Mutations in a nanobody against an Enterococcus PepSY domain-containing protein

The target is a PepSY domain-containing protein from Enterococcus: MKRILIGLALLIIFGHTTVGHTASFMNSKKISISVEEAVSIFQTEYPNTDITSLELDRSFGKYYYEIEGVDDSIEYKLTIDAKNKKVKNKEQELLDVEDQGSEQKKIDFSTIISTKQASKIAINHIGKGKTTDWKLDKNLSTTYWEVTVKKIGKTSKVSIDAISGKVLAVEEDD

The starting binder is a nanobody, numbered sequentially along its chain: DVQLQESGGGLVQAGGSLRLSCAASGSILSFVILGWWRQAPGKEREFVARIDDDGNTGLADSVKGRFTISIDSAENTLALQMNRLKPEDTAVYYCFAVRAEQYWGQGTQVTVSS

Every structure and binding effect described here is a computational prediction, not a measurement.

The first design makes the mutation V32->T in CDR1, which in this model appears to leave the binder far worse at binding the target. In the starting design, V32 rests against target Q117, K120 and I121, all on one helix. With threonine there, the binder cannot be placed reliably on the target. The two side chains have nearly the same shape, so the likely cost is putting a hydroxyl where a methyl meets nonpolar surface. The starting design remains the parent, meaning the best design so far and the one that is mutated next.

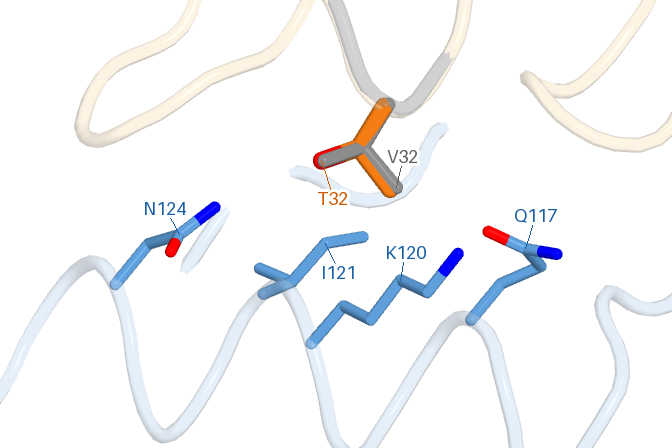
V32->T laid onto the parent's pose, with the old side chain in gray, the new one in orange and target Q117, K120, I121 and N124 in blue. In every panel, a dashed line is a polar contact in that particular model; the text counts only contacts that most of the models share.

One would expect the V32->D/L59->Y variant to bind much more weakly than the parent. Binder L59, in CDR2, has no consistent contact with the target, whereas the aspartate replaces the valine on the target helix, and again no dependable complex emerges. Burying a charge beside target I121 is a plausible cause, even with K120 nearby, but the two mutations are not tested apart. Neither is kept.

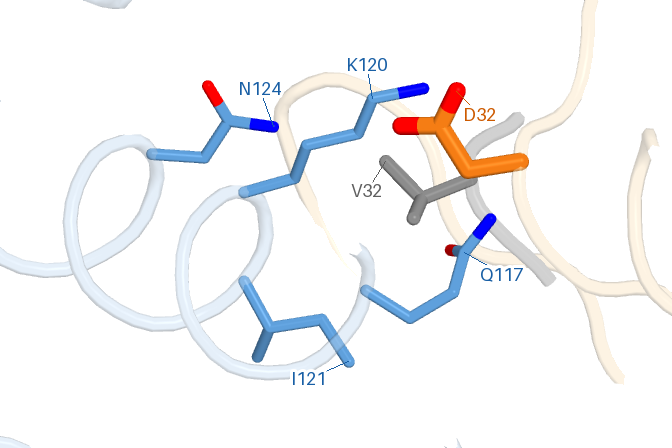
V32->D with target Q117, K120, I121 and N124.

The S30->R variant is predicted to show stronger binding than the parent. Neither serine nor arginine at this CDR1 position stays in touch with the target. Elsewhere, binder I33 gains packing against target I113, and the backbone of binder R99 gains a hydrogen bond to target N124. The arginine may act indirectly on how the loops sit, although the contacts do not show how. This design becomes the parent.

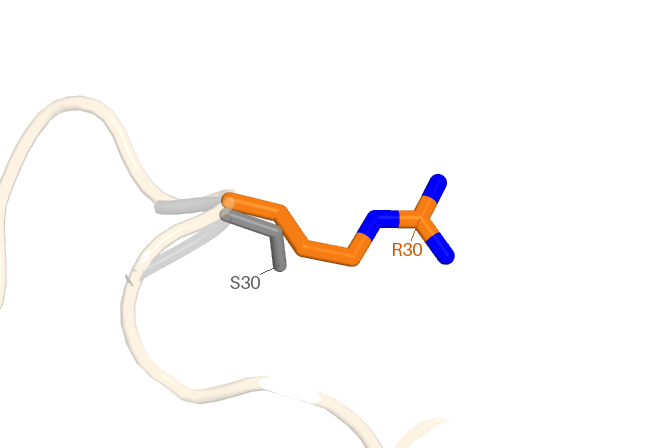
S30->R, with the old binder laid onto the new pose and no target residue close enough to draw.

The binder bearing I33->T/R99->Y is modelled as sticking to the target far less well than the parent. Binder I33 in CDR1 lies against target I113, and binder R99 in CDR3 both leans on target N124 and hydrogen-bonds to it through the backbone. The variant has no clear binding position. A smaller, more polar residue at 33 would cover the target isoleucine poorly, but this design alone cannot divide the loss between the mutations. The parent stands.

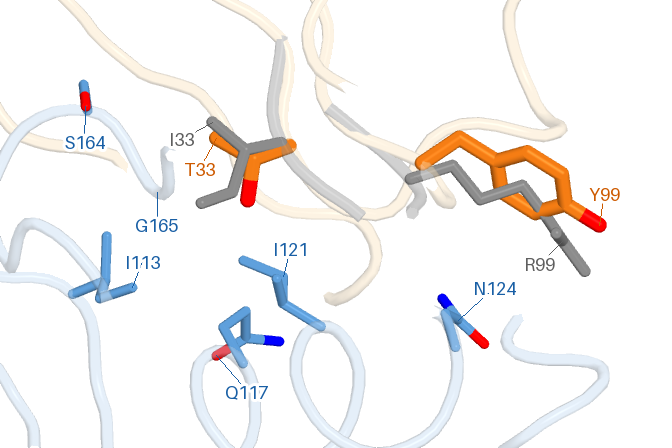
I33->T/R99->Y laid onto the parent's pose, with target I113, Q117, I121, N124, S164 and G165.

In this model, G58->A in CDR2 appears to make the binder better at binding the target. Neither residue makes a lasting contact of its own. Binder R50, however, picks up a hydrogen bond to the backbone of target I163, while binder D54 loses its packing on target K116. Alanine allows fewer backbone conformations than glycine, so it may steady the region that presents R50. The mutation joins S30->R in the parent.

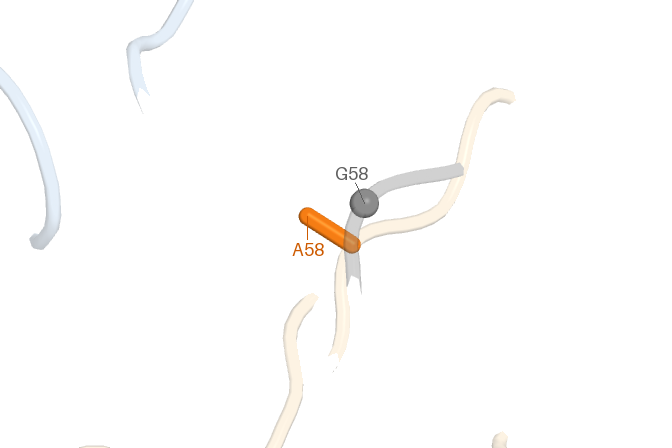
G58->A, with no target residue close enough to draw.

Compared with the parent, the I33->S/R99->N variant would be expected to bind far more weakly. Binder I33 now only grazes target I113, I121, S164 and G165, and binder R99 holds target N124 through its backbone. After the mutations, no reliable placement is found. Both designs that put a small polar residue at 33 fare badly, suggesting that even loosely fitted hydrophobic bulk is useful there, though both also change position 99. The pair is dropped.

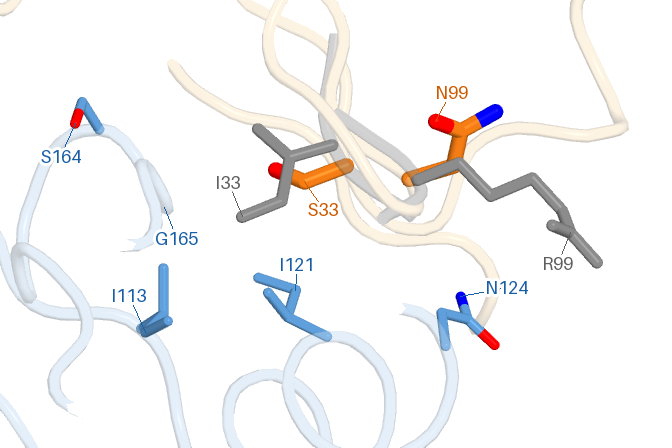
I33->S/R99->N with target I113, I121, N124, S164 and G165.

The R50->Y variant will, by prediction, show much weaker binding than the parent. Binder R50, in CDR2, hydrogen-bonds to the backbone of target T111, I112 and I163 and lies along I113, linking two loops of the target. Arginine suits such a site because its long side chain ends in a fan of donors for backbone carbonyls. A rigid ring with one hydroxyl probably cannot stand in for it, and the variant finds no settled position. R50 stays.

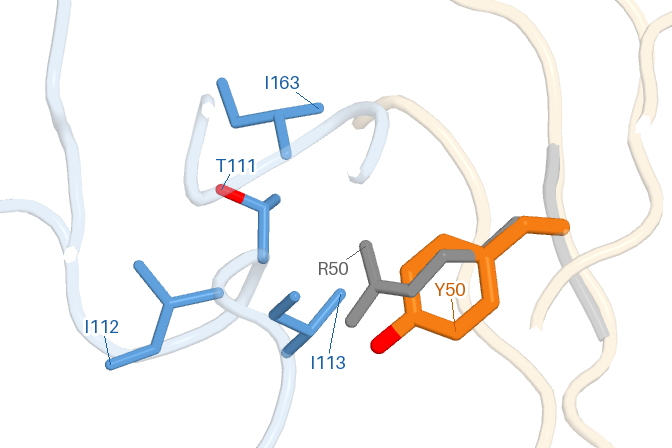
R50->Y laid onto the parent's pose, with target T111, I112, I113 and I163.

With V98->R in CDR3, the binder is computed to hold the target far less well than the parent does. The valine fits against target I121 and G165, where the lack of a glycine side chain lets a compact nonpolar group approach the backbone. Arginine leaves the complex uncertain, presumably because it is too long and too charged for that space. The valine is retained.

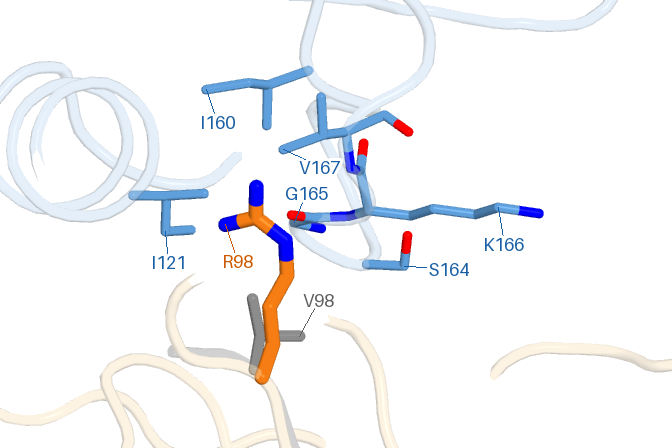
V98->R laid onto the parent's pose, with target I121, I160, S164, G165, K166 and V167.

D52->E in CDR2 appears, in the model, to leave the binder far worse at binding. Glutamate packs against target Q117 as aspartate does, and binder F47 gains contact with target T111, but binder R50 loses its hydrogen bond to the backbone of target I163. The extra methylene may disturb the nearby arginine, so preserving the charge is evidently not enough here. The parent is unchanged.

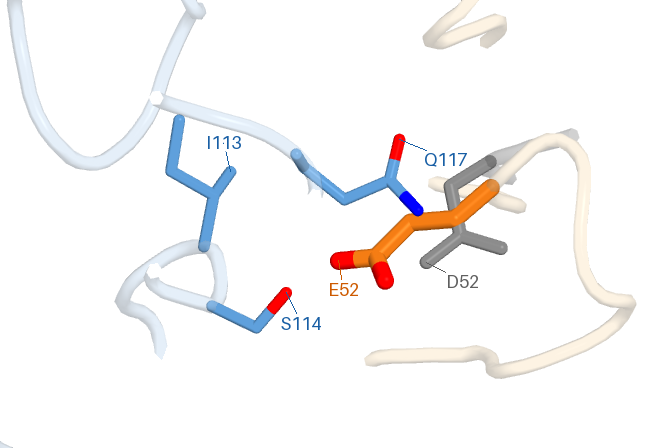
D52->E with target I113, S114 and Q117.

One would expect the R99->A variant to bind much less tightly than the parent. The hydrogen bond from position 99 to target N124 survives, since it uses the binder's backbone, but the neighbouring A100 loses its backbone hydrogen bond to target H125. That hints at a change in how CDR3 lies along the helix, although it does not fully explain so large a drop. The mutation is set aside.

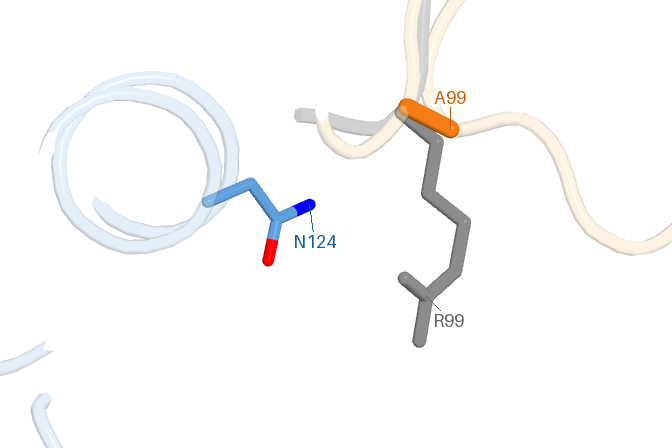
R99->A with target N124, the old binder laid onto the new pose.

The F96->D/R99->Y variant is expected to show stronger binding than the parent. Binder F96 packs against target S164, which the aspartate only brushes. Tyrosine at 99 keeps the backbone hydrogen bond to target N124 and adds packing on that residue, and binder A100 now rests on target H125. A closer fit of CDR3 to the helix may account for the gain, but neither mutation is tested alone. Since R99->Y is tolerated here, I33->T looks the likelier cause of the loss when those two were paired. Both F96->D and R99->Y pass into the parent.

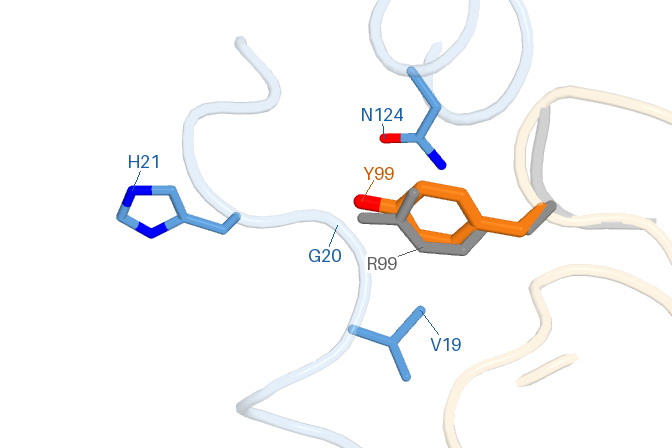
R99->Y with target V19, G20, H21 and N124, the old binder laid onto the new pose.

The binder bearing D54->N/A100->V is predicted to stick less well than the parent. Binder D54 packs against target K116, forms a salt bridge with it and hydrogen-bonds to Q117; the neutral asparagine merely skims those residues and K120. Valine at binder position 100 keeps the backbone hydrogen bond to target H125 but, despite being larger, loses alanine's packing on N124 and H125. The missing charge, the poorer fit or both could be responsible, and neither mutation is kept.

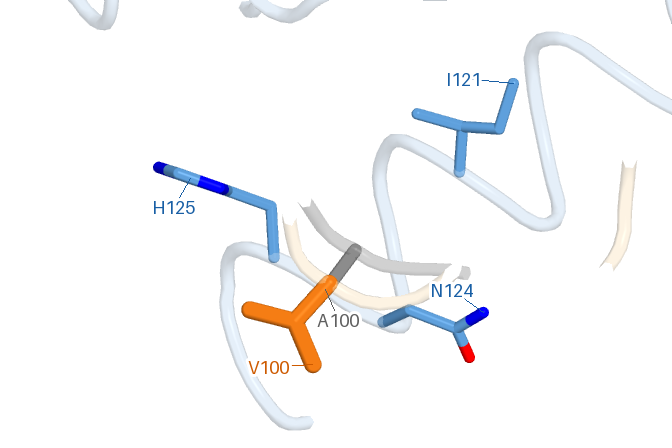
A100->V with target I121, N124 and H125.

In this model, R50->E seems to make the binder much worse at binding the target. The arginine's hydrogen bonds to the backbone of target T111, I112 and I163, and its packing on I113, give way to a complex with no dependable arrangement. Glutamate offers acceptors where the target's carbonyls need donors, which is the probable reason. The parent keeps its arginine.

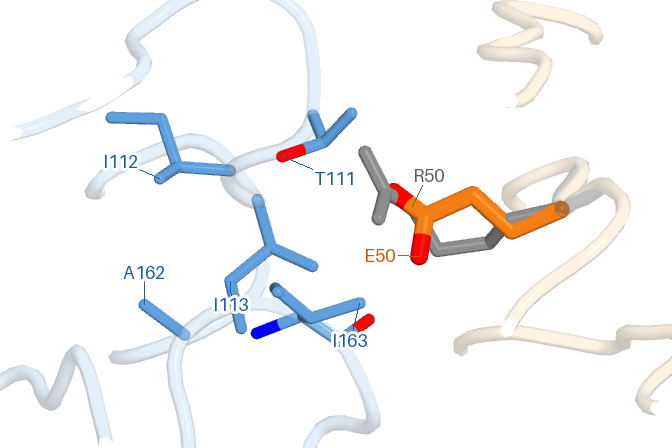
R50->E laid onto the parent's pose, with target T111, I112, I113, A162 and I163.

The A58->E variant would be expected to bind more weakly than the parent. The alanine now makes light contact with target S110 and T111, while glutamate only glances off S110, and the binder shifts on the target. A long charged side chain may be awkward to accommodate beside this target loop, where it finds no salt bridge. A58 is retained.

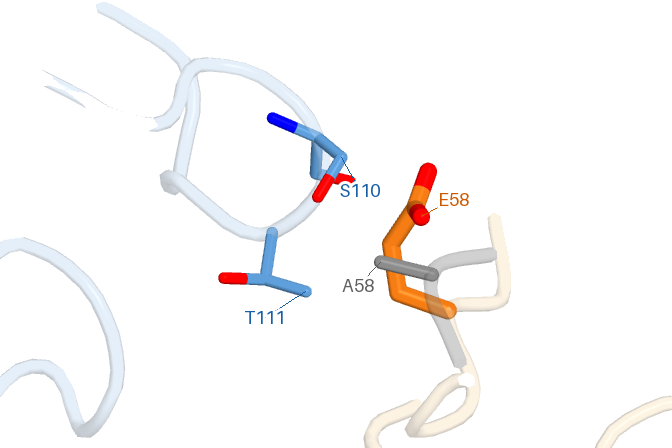
A58->E with target S110 and T111.

For R50->L/V98->Y, the prediction is far weaker binding than the parent's. Leucine cannot donate the hydrogen bonds that binder R50 makes to the target backbone, and tyrosine is much bulkier than the valine that fits against target I121 and G165. The variant cannot be placed with any certainty. Either mutation could be enough, given the single substitutions at these positions, and both are discarded.

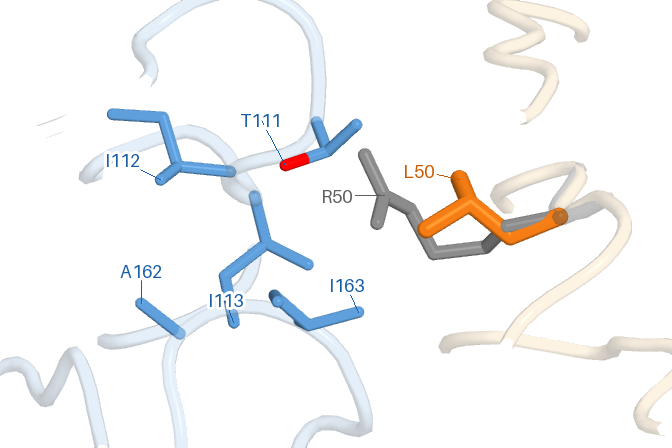
R50->L laid onto the parent's pose, with target T111, I112, I113, A162 and I163.

The binder carrying V32->Y is modelled as gripping the target less well than the parent. Tyrosine keeps contact with target K120 and I121, gives up Q117, and reaches N124 with both packing and a hydrogen bond. Meanwhile binder Y99 loses its backbone hydrogen bond to that same asparagine, and binder A100 no longer packs against target H125. The larger ring seems to win its new contacts at the expense of CDR3. V32 stays.

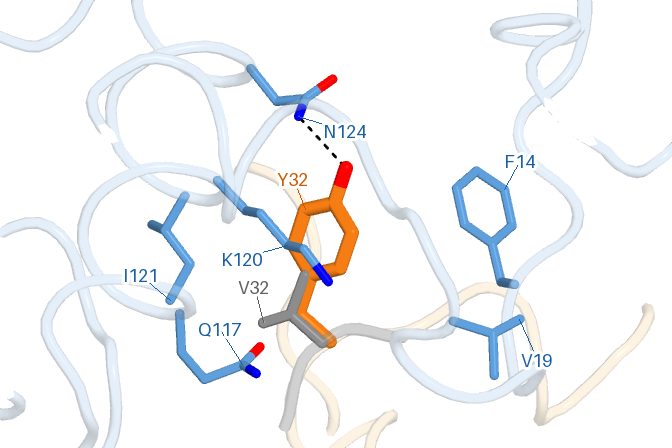
V32->Y with target F14, V19, Q117, K120, I121 and N124.

As modelled, Y99->L appears to leave the binder no better or worse at binding the target. Leucine keeps the backbone hydrogen bond to target N124 without tyrosine's packing there, the binder shifts, and its A100 loses packing on target H125. Those packing contacts therefore seem to be worth little in this parent, which remains in place.

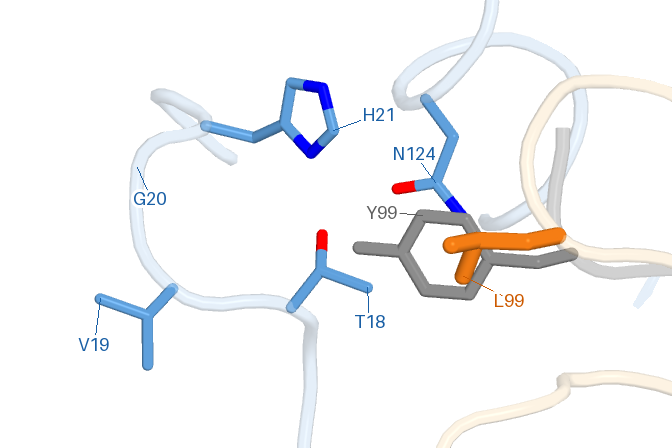
Y99->L with target T18, V19, G20, H21 and N124.

One would expect the Y99->S variant to bind about as tightly as the parent. The backbone hydrogen bond to target N124 again persists, while packing from binder positions 99 and 100 onto target N124 and H125, respectively, is lost. If serine does as well as tyrosine, the ring cannot safely be credited with the gain from F96->D/R99->Y. Side-chain size does not explain the loss with R99->A either; that design differs in having F96 and in losing the hydrogen bond to target H125. The parent keeps Y99.

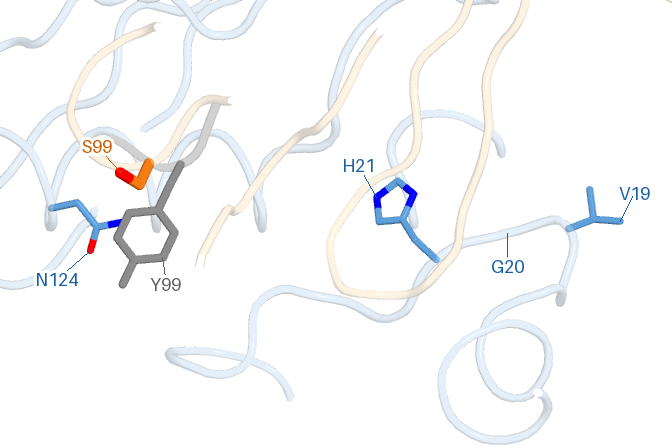
Y99->S with target V19, G20, H21 and N124.

The best design overall is S30->R/G58->A/F96->D/R99->Y, which has a confidently modelled interface and is predicted to bind far better than the starting design: DVQLQESGGGLVQAGGSLRLSCAASGSILRFVILGWWRQAPGKEREFVARIDDDGNTALADSVKGRFTISIDSAENTLALQMNRLKPEDTAVYYCDAVYAEQYWGQGTQVTVSS

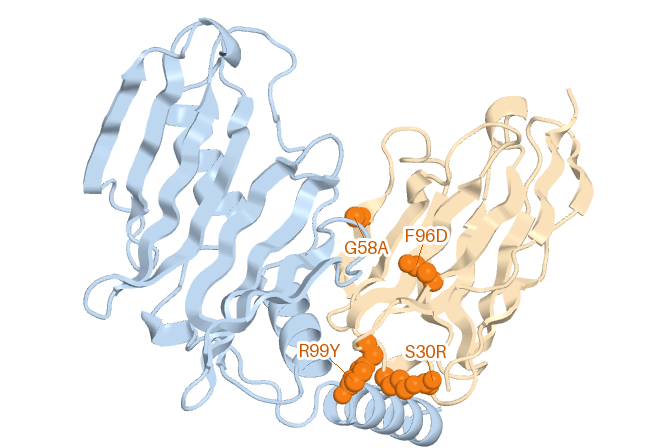
The whole final complex, with the target in pale blue, the binder in pale orange and the side chains that differ from the start as orange spheres.

The predictions favor a binder that holds both the target helix running from K116 to H125 and the target loops around T111 and I163. On the loops, they favor arginine at binder position 50, donating hydrogen bonds to the target backbone, with aspartate over glutamate at 52. Around target I121 they favor aliphatic side chains: valine at binder positions 32 and 98 and, on the evidence of paired mutations, isoleucine at 33. Acidic binder residues D53 and D54 meet target K120 and K116, and the framework aromatics W37 and F47 cover target I163, though none of these is mutated on its own.

In CDR3, the backbone hydrogen bonds from binder positions 99 and 100 to target N124 and H125 appear more important than the side chain at 99, where tyrosine, leucine and serine serve about equally alongside D96. The gains traceable to single mutations, arginine at 30 and alanine at 58, come from binder positions with little or no direct contact. The predictions thus favor adjusting the margins of the interface while avoiding polar or bulky residues at 32 and 98, replacement of R50, glutamate at 52 or 58, and new contacts that displace the CDR3 backbone from the target helix.